Target, the Veg protein from Lactobacillales: MASNIRAIKQVLDQYLGKTLKVTAELGRNRVRESNGVLCETYPSVFIIELGNESSIDRISYSYTDILTKEIVLSYEDEELSF

Starting minibinder, 91 residues: MSEDDRIDAVMRLLEAQLDGDREEFNKLFMALFPGADLNQDDAMVEFFEAANDAIERAFQTGDRDRARRKLRLIVRRYRDEIIAFLRRRRQ

The predicted pose of the binder on its target:
């Protein structure tokens, strides 16, 4: 039986190289939004690159952050379904 | 950093994932696996998939103590493979 993480990774594999909006829960109904390129989809982690050619930050996120809804991903203003 | 220290850090990484501590997770992941292609090592894929199953079960049942115990066993089972992987990336 495939895990929920496996299903999330399978969807995200289709978005490699695309710019995604990452909406991160900060608590107390606050969120942080960031835009970055989905560069890697590893077995438990995906990597978003923020910034431009002169300053690029790589941030790792766990697929469990999507399972718990601590992180919501959007492509072209539509939330991704998992 | 000793081999034991690296294995302890991997365990802390999994605990951060279990606890939803995103900042600690990112810090540990980037320190442990900078630039590493985890998809190209079958044992590392197997390791993370086993860890994923334990963590998903913890979210389903609420039993994080059992998940931590299972994660310790998984980390010990894959210890040699983890160490070998980390050495190849540090050359």
């Amino acid at each position: 039986m495939a895990s929920n993480i496996r299903a999330i990774k399978q969807v995200l594999d289709q978005y490699l190289g695309k710019t995604l909006k990452v909406t991160a829960e900060l608590g107390r109904n606050r969120v942080r939004e960031s835009n970055g390129v989905l560069c890697e989809t590893y077995p438990s982690v995906f990597i978003i690159e923020l910034g431009n050619e002169s300053s690029i930050d790589r941030i790792s996120y766990s697929y469990t952050d999507i399972l718990t809804k601590e992180i919501v991903l959007s492509y072209e203003d539509e939330e991704l379904s998992f | 950093m000793s081999e034991d220290d690296r294995i302890d850090a991997v365990m802390r990484l999994l605990e951060a994932q279990l606890d939803g501590d995103r900042e600690e997770f990112n810090k540990l992941f980037m320190a442990l696996f900078p630039g590493a292609d985890l998809n190209q090592d079958d044992a590392m894929v197997e390791f993370f998939e086993a860890a994923n199953d334990a963590i998903e079960r913890a979210f389903q049942t609420g039993d994080r103590d059992r998940a931590r115990r299972k994660l310790r066993l998984i980390v010990r089972r894959y210890r040699d493979e983890i160490i070998a992987f980390l050495r190849r990336r540090r050359q």

The site on Veg is a strand surface (V45, I47 and R58 through S62) bordered by the Y42–P43–S44 loop. Helical residues I5 and R6 and the T64 to T68 stretch lie alongside, with E25, E70 and I71 forming another edge. The binder meets it with helices 1, 2 and 3 and the loop after helix 2. All structures and binding outcomes here are computed, and none has been checked by experiment.

## Mutant 1: N39Q

Binder loop residue N39 hydrogen-bonds to the backbone of target T41 and rests against Y42. With N39Q, predicted binding deteriorates versus the parent sequence, which for now is the starting design.

The mutant has no reliable docked arrangement, so its contacts can't be read. Glutamine keeps the amide but adds a methylene, which probably spoils the reach to the target backbone.

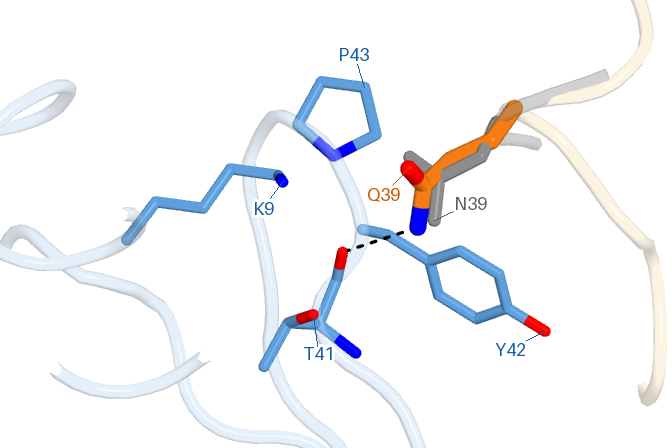
N39Q near target T41, Y42 and P43, with the old side chain in gray, the new one in orange and target residues in blue. These views use one predicted model apiece and draw its polar contacts as dashes; only those that persist from model to model count as bonds in the text.

## Mutant 2: F29Y + N39Q

The same loop change now comes with one in helix 2, where binder F29 lies against target Y42, V45 and S60. The pair is predicted to hurt binding badly.

Again the complex can't be modelled with confidence. The drop is larger than for N39Q alone, so the tyrosine hydroxyl may add strain when the loop is already disturbed.

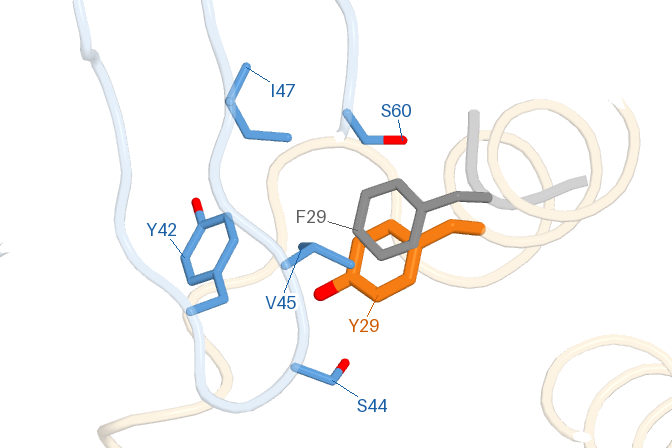
F29Y among target Y42, S44, V45, I47 and S60.

## Mutant 3: L38Q + F48Y

Binder L38, in the loop, touches target Y42, while F48 in helix 3 covers target P43 and S44. Compared with the parent sequence, L38Q + F48Y is predicted to reduce affinity sharply.

No trustworthy binding geometry emerges. Both changes put polar groups on nonpolar side chains that cover the target loop, and burying such groups without partners is costly. Either or both could be responsible.

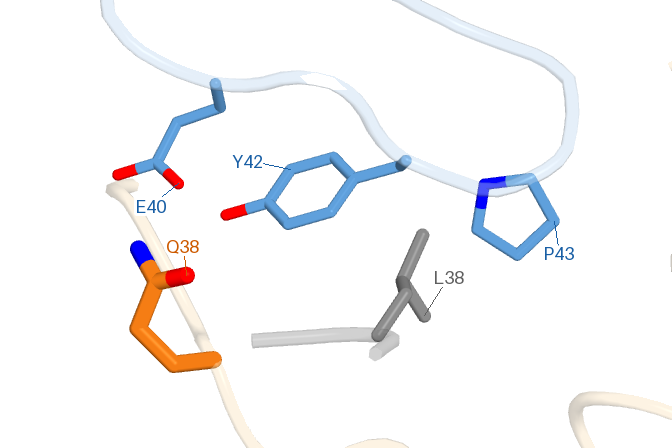
L38Q by target E40, Y42 and P43, with the mutant laid onto the earlier design's pose.

## Mutant 4: M30K + L38I

Binder M30 in helix 2 leans on target R58 and I59, and L38 on Y42. For M30K + L38I, predicted binding moves neither up nor down.

K30 forms a salt bridge with target D57 and a hydrogen bond to the R58 backbone, while I38 contacts Y42 and P43. The lysine seems to trade packing for polar contacts, and isoleucine keeps the loop contact hydrophobic. The parent sequence stays.

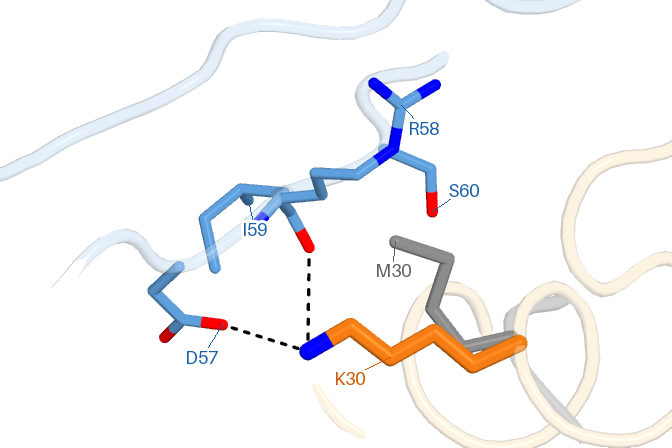
M30K beside target D57, R58, I59 and S60.

## Mutant 5: R22Q

Binder R22 in helix 2 makes a salt bridge with target E70, hydrogen-bonds to the E25 backbone and lies along D65 and I71. With R22Q, predicted binding holds steady versus the parent sequence.

Q22 still touches D65 and hydrogen-bonds to E70. A neutral polar group apparently serves this acidic edge about as well as a charged one. The change isn't kept.

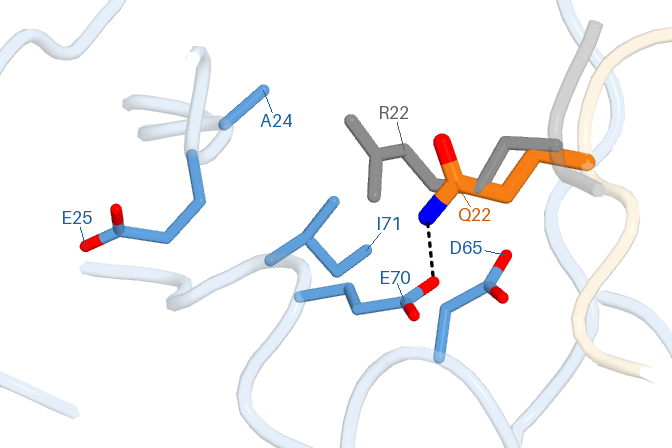
R22Q with target A24, E25, D65, E70 and I71.

## Mutant 6: F29Y + Q40A

Binder F29, which touches target Y42, V45 and S60, is changed together with Q40, a loop residue with no lasting target contact. This combination is predicted neither to help nor to hurt binding.

Y29 retains only V45, and A40 stays clear of the target. Binder M30 also loses target R58, and L38 loses Y42. The contacts don't explain the level result, but tyrosine is evidently tolerated in this setting, where N39 is intact. Neither change carries forward.

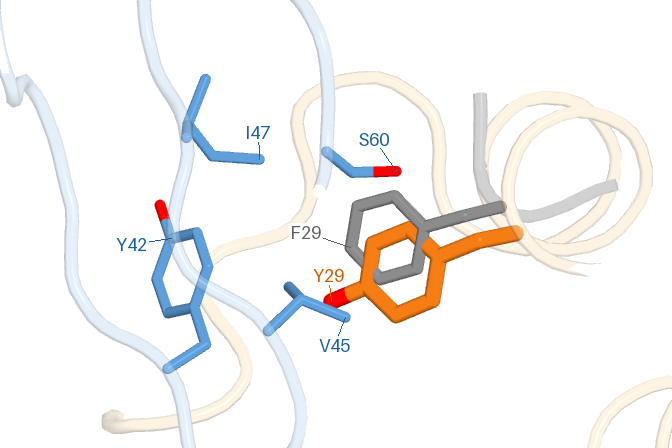
F29Y next to target Y42, V45, I47 and S60.

## Mutant 7: Q17M + A51S

Binder Q17 in helix 1 hydrogen-bonds to target S62 and touches T64, while A51 in helix 3 makes no consistent target contact. Relative to the parent sequence, Q17M + A51S is predicted to enhance affinity.

M17 gives up the hydrogen bond and settles against target S44, and binder F25 gains contact with target S60 and Y61. S51 doesn't engage the target. A flexible nonpolar chain may let the helices seat better, though the serine could contribute indirectly. This becomes the parent sequence.

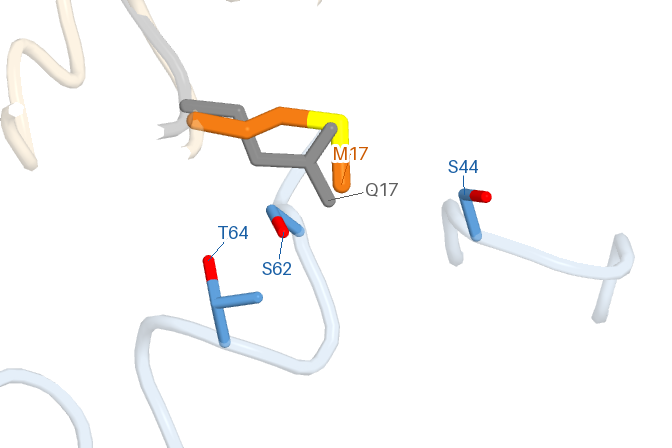
Q17M near target S44, S62 and T64.

## Mutant 8: M17F + L38Y

Binder M17 sits against target S44, and L38 against Y42. Putting aromatic rings at both positions sends predicted binding steeply downward.

The model finds no convincing way to dock this mutant. Bulky, rigid rings may crowd the target loop, but the two effects can't be separated.

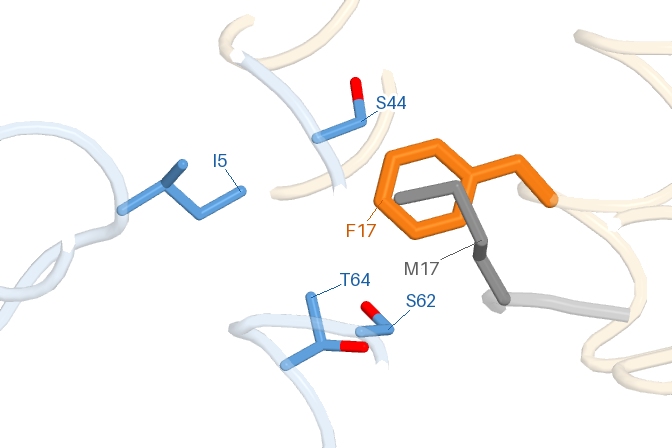
M17F with target I5, S44, S62 and T64.

## Mutant 9: M17L

Here binder M17, the partner of target S44, changes alone. With M17L, predicted binding deteriorates greatly versus the parent sequence.

L17 only grazes target S62 and T64. Binder F25 loses S60 and Y61, and F29 loses a contact with I47, while R22 gains a salt bridge to target D65. Hydrophobicity alone clearly isn't enough. Glutamine and methionine are both long and slender, so the shorter, branched leucine is probably the wrong shape for this space.

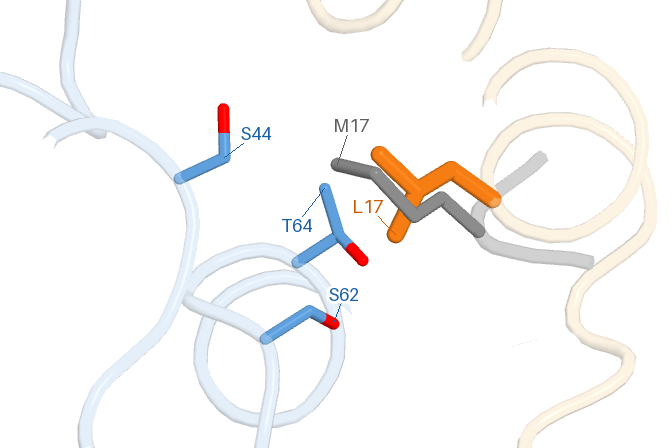
M17L near target S44, S62 and T64.

## Mutant 10: F59V + Q60A

In the current parent, binder F59 in helix 3 touches target T64, L67 and T68, and its neighbor Q60 has no regular partner on the target. F59V + Q60A is predicted to help binding.

V59 keeps L67 and T68, and A60 stays off the target. Binder I55 now reaches target T64, and the F48 backbone hydrogen-bonds to S44. Removing the ring may let helix 3 settle closer, and alanine may stabilize that helix. Neither is tested alone, and both join the parent sequence.

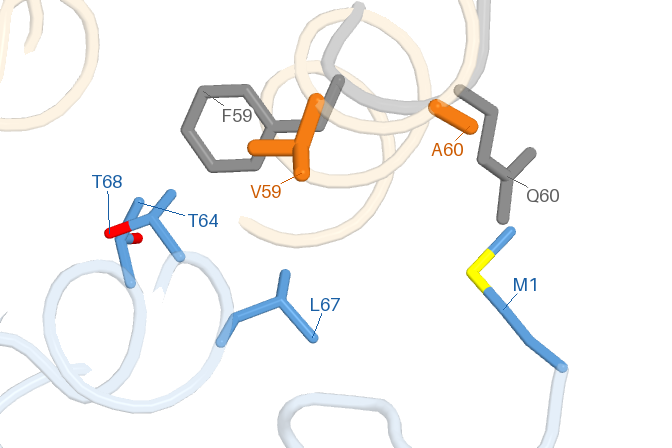
F59V and Q60A with target M1, T64, L67 and T68.

## Mutant 11: N52A

Binder N52 in helix 3 touches target I5 and S44, and hydrogen-bonds to both S44 and the P43 backbone. Compared with the parent sequence, N52A is predicted to cut affinity severely.

A52 keeps only I5. Binder F48 also loses its contacts with target S44, and a new contact between binder E56 and target L67 doesn't compensate. The asparagine amide likely fastens helix 3 to the target loop, which a methyl group can't do.

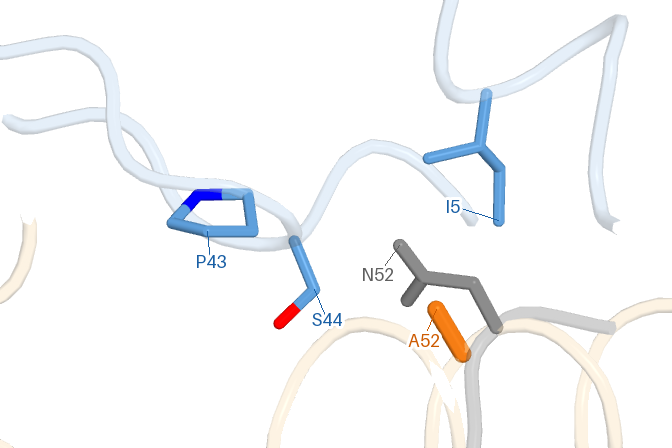
N52A facing target I5, P43 and S44.

## Mutant 12: G20L

Binder G20, in the loop between helices 1 and 2, just brushes target D65. G20L leaves predicted binding essentially where it was.

L20 reaches target T68 and E70. There is room for a side chain, but leucine probably gains little against this polar rim. Glycine stays.

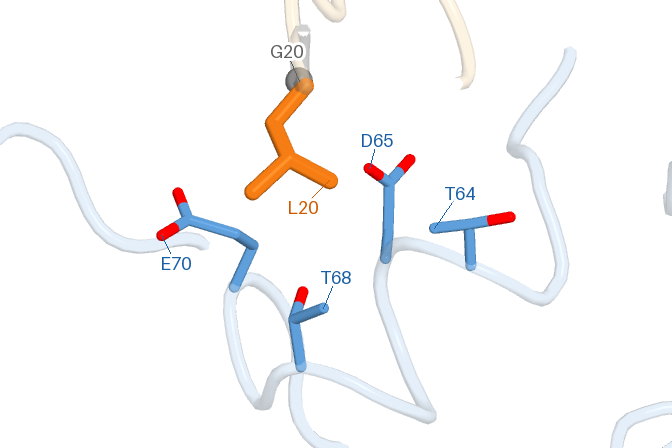
G20L by target T64, D65, T68 and E70.

## Mutant 13: F25Q

Binder F25 in helix 2 spreads across target V45, S60, Y61 and S62. With F25Q, predicted binding improves over the parent sequence.

Q25 hydrogen-bonds to target S60 and the S62 backbone, although the bond from the binder F48 backbone to S44 disappears. This patch offers hydroxyl and backbone groups that a phenyl ring covers without satisfying, so an amide is plausibly the better match. F25Q is carried forward.

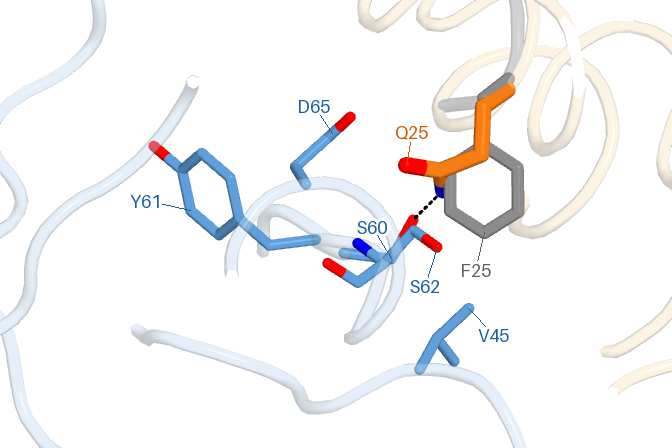
F25Q over target V45, S60, Y61, S62 and D65.

## Mutant 14: A31G + R87Q

Neither binder A31 in helix 2 nor R87 in helix 4 makes sustained contact with the target. A31G + R87Q is predicted to bring no gain or loss in binding.

The replacements also stay out of the interface, which likely explains the flat result. The parent sequence is unchanged.

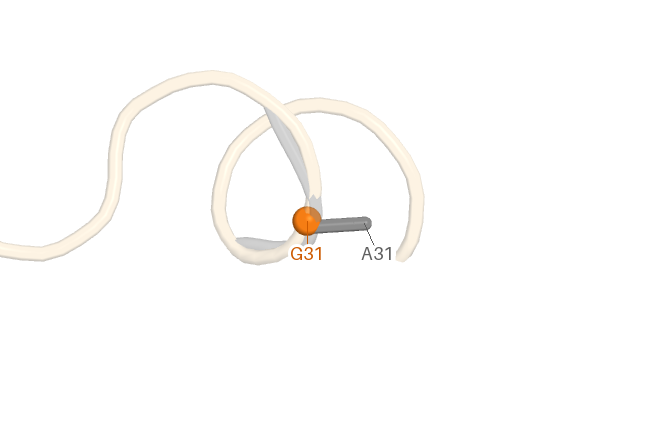
A31G, with no target residue close enough to draw.

## Mutant 15: K70E

Binder K70 sits in helix 4, outside the interface. Compared with the parent sequence, K70E is predicted to preserve affinity.

The new glutamate finds no target partner either, so the charge reversal is presumably too remote to matter. It isn't adopted.

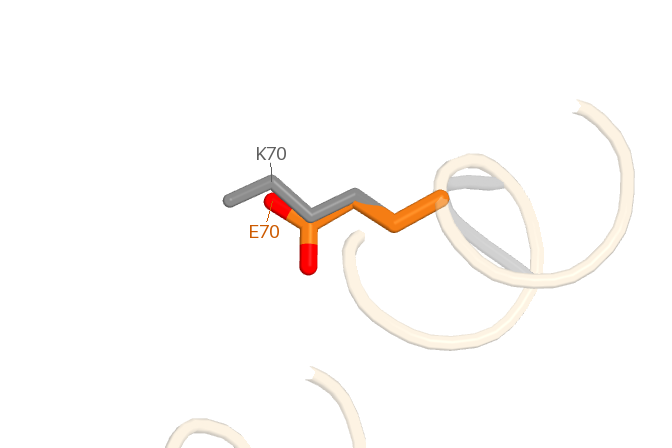
K70E, with no target residue within drawing range.

## Mutant 16: R22Y + N52W

Binder R22 contacts target E25, D65, E70 and I71, while N52 touches I5 and hydrogen-bonds to P43 and S44. For R22Y + N52W, predicted binding falls a long way.

The resulting complex is too uncertain to interpret. Tryptophan removes the amide that N52A suggests is important and adds considerable bulk, making it a natural suspect, but the tyrosine may share the blame.

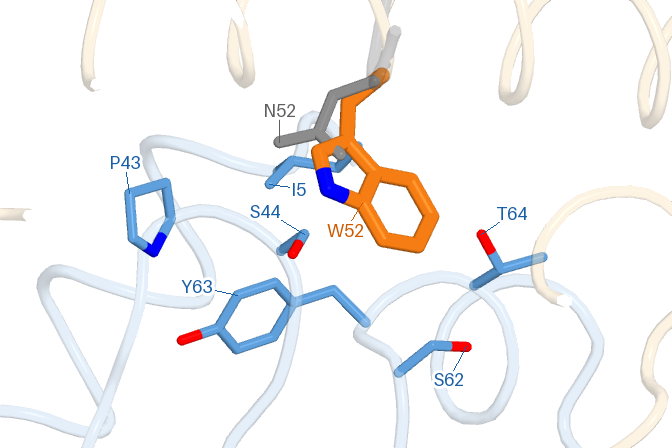
N52W amid target I5, P43, S44, S62, Y63 and T64.

## Mutant 17: E49D + E56M

In helix 3, binder E49 forms a salt bridge with target R6, while E56 touches N4 and I5 and hydrogen-bonds to the I5 backbone. With E49D + E56M, predicted binding deteriorates heavily versus the parent sequence.

D49 keeps the salt bridge. M56 contacts target M1, I5 and L67 but makes no backbone hydrogen bond. Helix 2 shifts its contacts too: R22 trades the E25 backbone and I71 for Y61 and a D65 salt bridge, and Q25 swaps the S62 backbone for that of S60. Losing the glutamate's bond near the start of the target helix is a plausible cause, though the shorter aspartate could also pull the binder out of position.

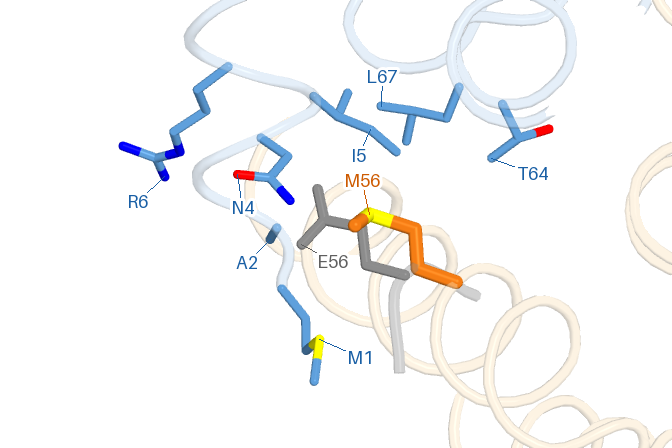
E56M with target M1, A2, N4, I5, R6, T64 and L67.

## The best design and what Veg wants

The best design is mutant 13, which carries Q17M + F25Q + A51S + F59V + Q60A. Its modelled interface is confident, and it is predicted to bind far better than the start.

Final sequence: MSEDDRIDAVMRLLEAMLDGDREEQNKLFMALFPGADLNQDDAMVEFFEASNDAIERAVATGDRDRARRKLRLIVRRYRDEIIAFLRRRRQ

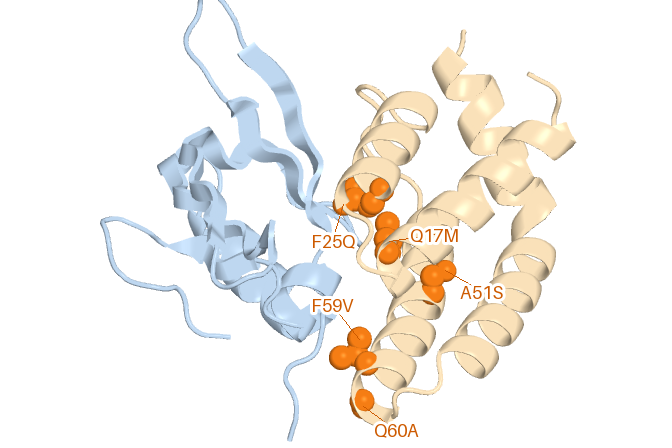
The final complex, with the target in pale blue, the binder in pale orange and side chains that differ from the start as orange spheres.

The predictions favor polar side chains of the right length facing the target's backbone and serines. The clearest cases are binder N52 at target P43 and S44, N39 at T41, and Q25 at S60 and S62. Binder N26 also bonds to target S60, and E56 to the I5 backbone, with E49 pairing with R6, though none of these three is changed alone.

Around those anchors, the models favor nonpolar cover: binder F29 on target Y42, V45 and I47, leucine or isoleucine at 38 against Y42, and F48 on P43 and S44. Binder position 17 does best with slender methionine, and a compact valine at 59 works alongside A60, with I55 reaching target T64. Positions 20, 22 and 30 are more forgiving, accepting leucine, glutamine and lysine respectively without predicted gain.

The predictions argue against lengthening binder N39, removing the N52 amide or putting leucine at 17. With less certainty, since these changes come in pairs, they also disfavor aromatic rings at 17, 22, 38 and 52, added polarity at 38 and 48, and replacing the glutamates at 49 and 56.